Client: A tyrosine sits on one of the target's strands, right against my starting minibinder. The target is 3-hydroxylacyl-ACP dehydratase from Acidithiobacillus.

Target: MSIGRQWISDHLPHKGDMLLLDCVERWDDEQILCVASSHRSASNPLRVAGRLGAICAVEYAAQSMAVHDALVRAEDGGEPQRTGAGYLASVRELCMEITRLDDIEGDLAVSATRLAAHSSLLYNFAISADRRILVKGRIIIFVAAQQEAPDV

Starting binder: EVTITIKTTKDGNEITIEVTIEVDGKTAKVTIYIWINPDGSLRIDIDIDDDDNDADWLYAVKLAVLENADDYSAEERHLVLLIALMLII

Consultant: That is the target's Tyr87. The binder's fourth strand pairs with the target's backbone nearby, while its helices touch target Leu46, Val48 and Glu59. Every structure and outcome here is computed, not measured.

Client: What happens to the binder with tyrosine in place of Leu42, aspartate in place of Leu81 and leucine in place of Ala84?

Consultant: It ranks about level with the start, which stays the running best. Leu42 grazes target Leu94 and Leu81 touches target Val48, but the mutant's placement is too uncertain to describe new contacts.

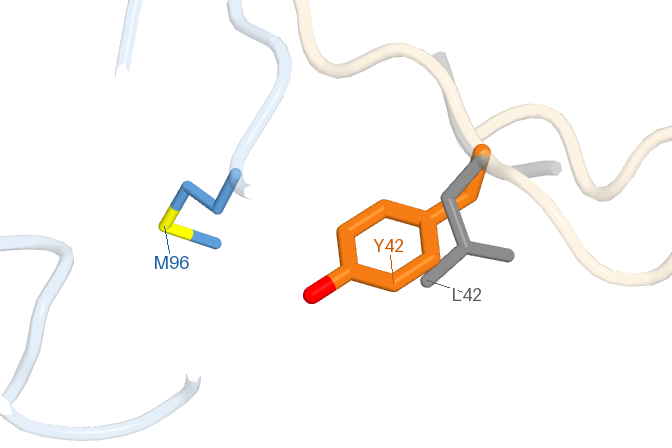
Tyrosine in place of Leu42 near target Met96, with old side chains gray, new ones orange and target residues blue. Only one of the repeated predictions is pictured each time, with dashes for its possible hydrogen bonds; only those that persist from model to model count as bonds in the text.

Client: Proline in place of Asp50 and phenylalanine in place of Leu85?

Consultant: This is predicted to strengthen binding greatly and becomes the running best. Neither old residue has a lasting contact. The binder shifts, Pro50 meets target Tyr87, and Phe85 lies against target Met18, Leu46 and Glu59. Both rings plausibly bury nonpolar surface, though their shares can't be separated.

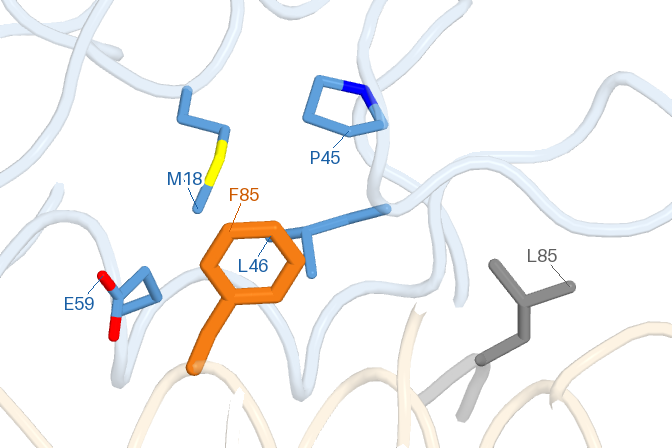
Phenylalanine in place of Leu85 by target Met18, Leu46 and Glu59, with the old binder overlaid on the new pose.

Client: Glutamate in place of Asp45 and proline in place of Leu82?

Consultant: The rank hardly moves, so neither is kept. Glu45 forms a salt bridge with target Arg92 but lacks aspartate's hydrogen bond to target Glu93. Pro82 keeps target Ile55 and adds Cys56.

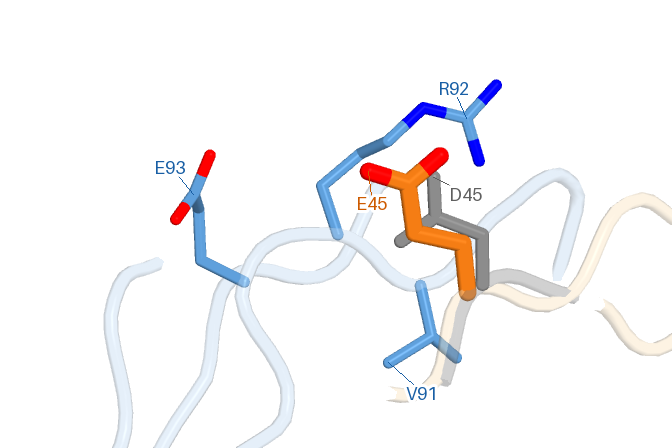
Glutamate in place of Asp45 beside target Val91, Arg92 and Glu93.

Client: Phenylalanine in place of Ala55 and tryptophan in place of Tyr59?

Consultant: No real change is predicted, and the running best stands. Phe55 settles on target Ala85 and Ala144, which alanine only brushes, and Trp59 newly reaches target Pro13. Extra contact evidently need not help.

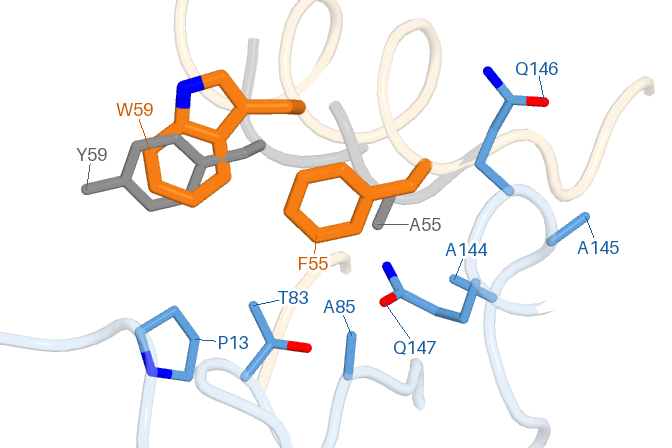
Phenylalanine in place of Ala55 and tryptophan in place of Tyr59, near target Pro13, Ala85 and Ala144.

Client: Methionine in place of Ile46, tyrosine in place of Ile48 and asparagine in place of Ile89?

Consultant: They rank about the same and are dropped. Positions 46 and 48 keep their backbone bonds, which need no particular side chain. Asn89 trades nonpolar contacts, including target Leu88 and Ile141, for a hydrogen bond to target His14.

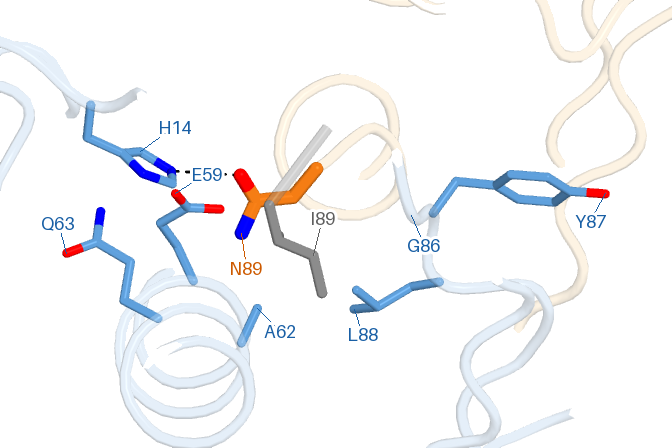
Asparagine in place of Ile89 near target His14, Gly86 and Leu88.

Client: Glutamate in place of Asp47 and phenylalanine in place of Leu82?

Consultant: That mutant ranks worse and is set aside. The salt bridge to target Arg92 survives, and Phe82 adds target Val58 to Ile55, so the contacts don't explain the decline.

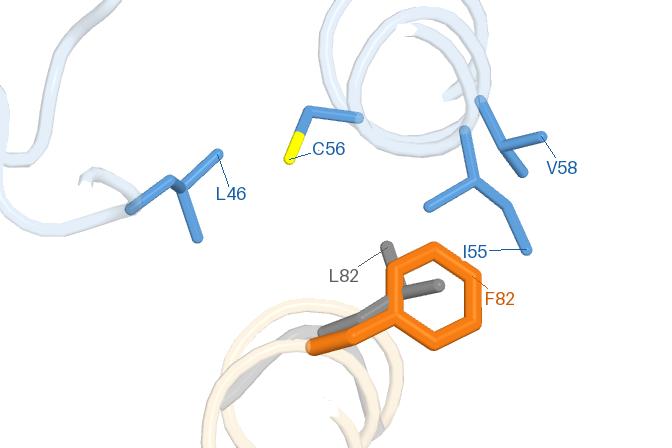
Phenylalanine in place of Leu82 near target Ile55 and Val58.

Client: Aspartate in place of Arg43, leucine in place of Ile88 and valine in place of Ile89?

Consultant: Together they are predicted to strengthen binding, giving a new running best. The strand slides, with binder Leu42 taking over from Ile44 in pairing with target Leu94. Asp43 touches target Arg92, a likelier partner for an acid than for arginine. Binder Leu88 moves from target Ala85 to Pro13 and bonds to Gly86, while Val89 adds target Ala66 and Tyr87.

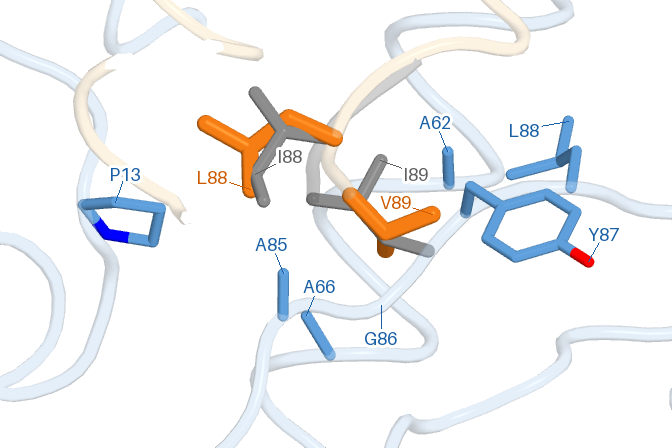
Valine in place of Ile89 and leucine in place of Ile88, around target Pro13, Gly86 and Tyr87.

Client: Asparagine in place of Ser41, threonine in place of Leu63 and leucine in place of Phe85?

Consultant: Predicted binding weakens sharply, so all are discarded. Ser41's contact with target Glu93 goes, as do Leu63's with target Met18 and Phe85's with the patch around target Ile55. The binder shifts and Leu42 loses its strand pairing.

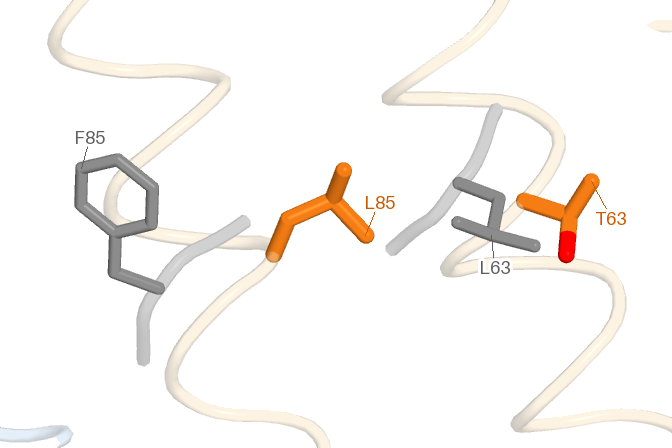
Leucine in place of Phe85 and threonine in place of Leu63, with the old binder overlaid on the new pose.

Client: Valine in place of Ala69, with leucine in place of Phe85?

Consultant: This pair ranks about even and isn't adopted. Position 69 still touches target Val48. Leu85 holds target Leu46 and Ile55 but gives up Cys56, Val58 and Glu59. Leucine there is therefore unlikely to explain the previous drop alone.

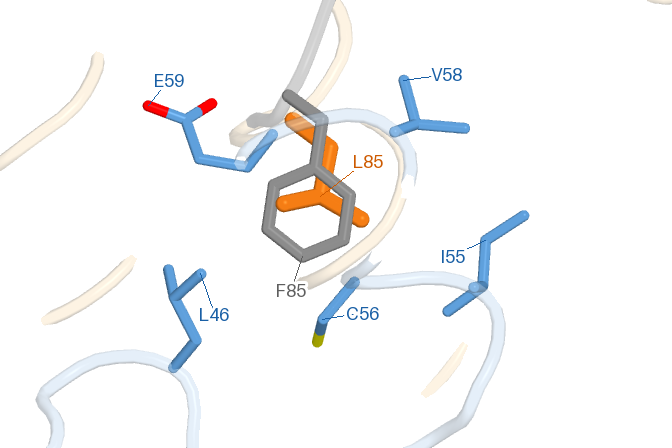
Leucine in place of Phe85 facing target Leu46, Ile55 and Val58.

Client: Arginine in place of Phe85 and asparagine in place of Val89?

Consultant: These are predicted to weaken binding and aren't kept. In a shifted pose, Arg85 leaves phenylalanine's patch for target Met18, and Asn89 retains only target Gly86. A charge probably suits that greasy patch poorly, though both mutations shed contacts.

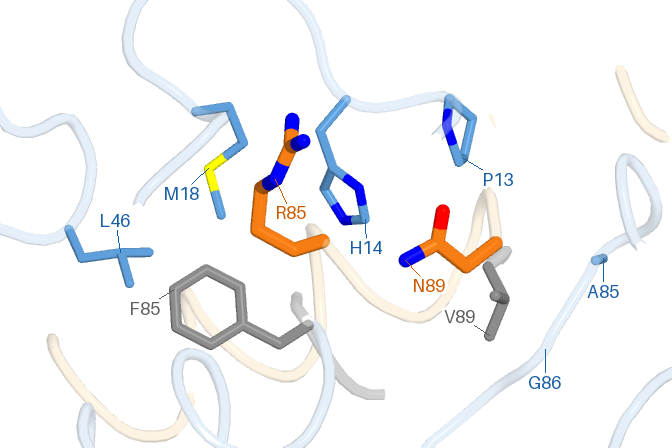
Arginine in place of Phe85 and asparagine in place of Val89 near target Met18 and Gly86, with the old binder overlaid on the new pose.

Client: Arginine in place of Ser41, tryptophan in place of Leu63 and tryptophan in place of Leu82?

Consultant: The mutant ranks far worse, leaving the running best unchanged. Trp82 gains a hydrogen bond to target Ile55, but positions 41 and 63 lose target Glu93 and Met18, and Leu42 comes unpaired again. Both mutants altering 41 and 63 lose this pose, so one or both may help hold it.

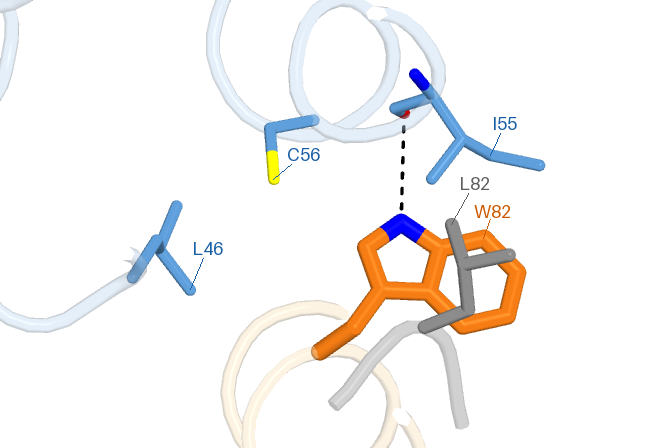
Tryptophan in place of Leu82 by target Ile55 and Cys56, with the old binder overlaid on the new pose.

Client: Tryptophan in place of Arg77 and isoleucine in place of Val89?

Consultant: Predicted binding is essentially unchanged, and neither carries forward. Trp77 touches target Val48 as arginine does. Ile89 loses valine's packing but keeps the backbone bond to target Gly86.

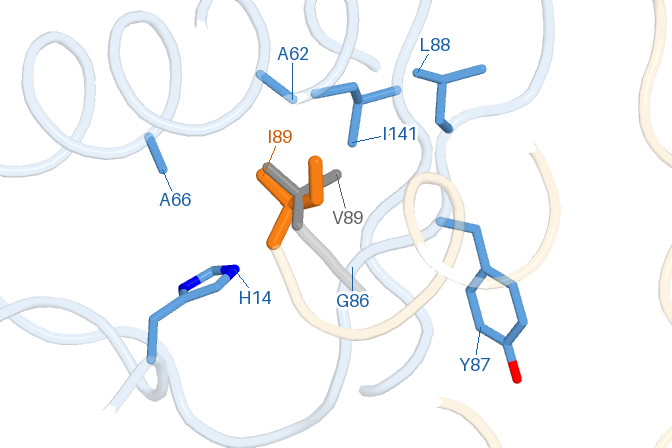
Isoleucine in place of Val89 near target Gly86, Tyr87 and Ile141.

Client: Glutamate in place of Asp45 and alanine in place of Met86?

Consultant: This one ranks better and becomes the running best. Either acid forms the salt bridge with target Arg92. Ala86 sheds methionine's packing on target Leu88 and Ser90 but keeps the backbone bond to Leu88, while binder Pro50 and Asn53 regain target Tyr87. Less bulk may let the binder settle, but neither mutation is isolated.

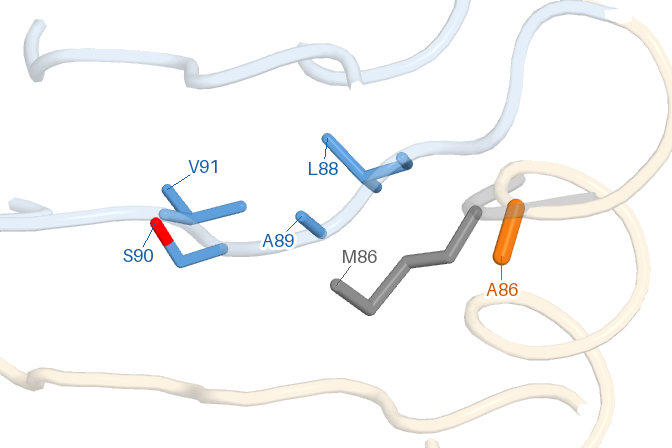
Alanine in place of Met86 beside target Leu88 and Ser90.

Client: Asparagine in place of Leu42 and histidine in place of Phe85?

Consultant: A large weakening of binding is predicted, so both are dropped. Asn42 keeps its backbone bonds but stops packing against target Leu94. His85 hydrogen-bonds to target Glu59 yet loses Ile55 and Val58. Polar groups seem poor substitutes for this nonpolar cover.

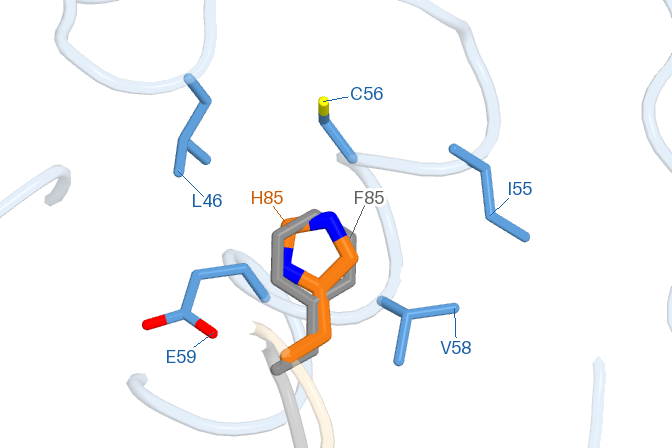
Histidine in place of Phe85 among target Ile55, Val58 and Glu59.

Client: Tyrosine in place of Glu45 and methionine in place of Ile46?

Consultant: The ranking holds steady, and so does the running best. Tyr45 exchanges the salt bridge with target Arg92 for contact with target Ser90, suggesting that bridge is dispensable. Met46 reproduces isoleucine's contacts with target Leu88 and Ala89.

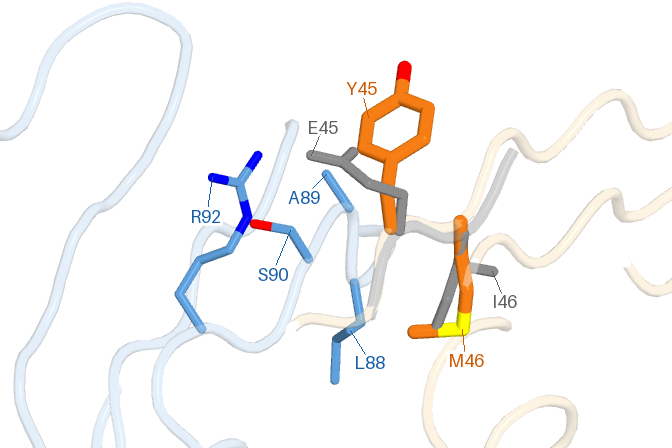
Tyrosine in place of Glu45 and methionine in place of Ile46, along target Leu88, Ser90 and Arg92.

Client: Valine in place of Ile46 and aspartate in place of His78?

Consultant: The pair is predicted to strengthen binding and is the new running best. Val46 preserves isoleucine's contacts. Asp78 still touches target Ile55 and adds a salt bridge to target Arg51, a plausible source of the gain, although the binder's tail also rearranges against target Tyr87.

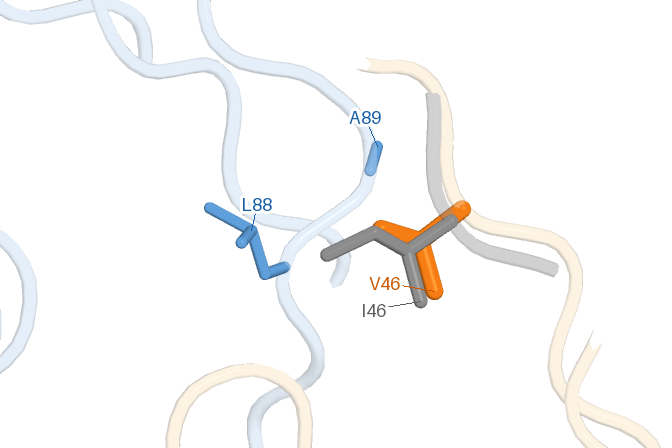
Valine in place of Ile46 beside target Leu88 and Ala89.

Client: Glutamate in place of Leu63 and lysine in place of Asp70?

Consultant: It ranks worse and isn't kept. Position 70 only skims target Val48 either way. Glu63 loses leucine's contact with target Met18, the likelier cause, and binder Pro50 slips off target Tyr87.

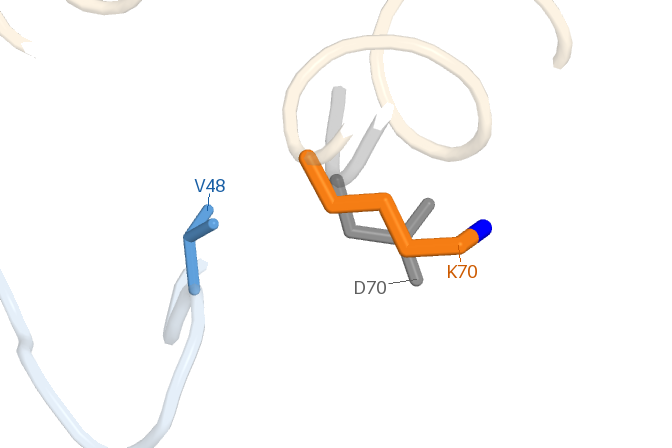
Lysine in place of Asp70 near target Val48.

Client: Which design comes out on top, then?

Consultant: The mutant that introduces Val46 and Asp78. It ranks far better than the start, with a confidently predicted interface.

Final binder: EVTITIKTTKDGNEITIEVTIEVDGKTAKVTIYIWINPDGSLDIEVDIDPDDNDADWLYAVKLAVLENADDYSAEERDLVLLIAFALLV

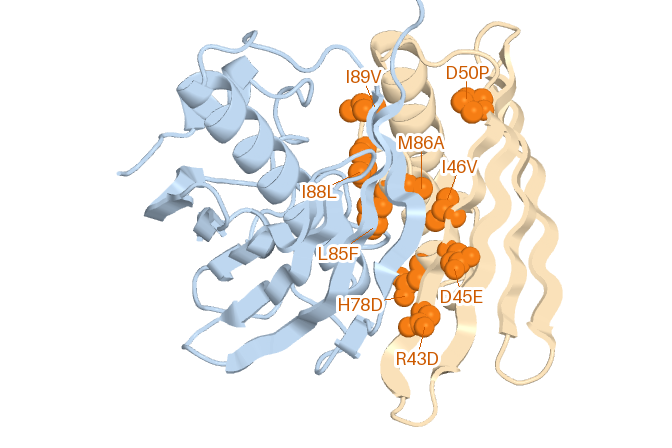
The final complex, with the target pale blue, the binder pale orange and side chains differing from the start as orange spheres.

Client: What does this target want from a binder?

Consultant: The predictions favor backbone pairing along target Ala89 to Leu94 through binder positions 42, 44 and 46, with further backbone bonds from the binder's tail to target Gly86 and Leu88. They favor nonpolar side chains: Phe85 on the patch of target Leu46, Ile55 and Val58, Leu42 on target Leu94, Leu63 on target Met18 and Pro50 on target Tyr87. Small Ala86 fits, as do acids at 43 and 45 near target Arg92 and at 78 near target Arg51.

They argue against polar or charged residues at 85, asparagine at 42, and replacing Leu63 or Ser41. Those lessons all come from combined mutations, so each position's share remains an inference.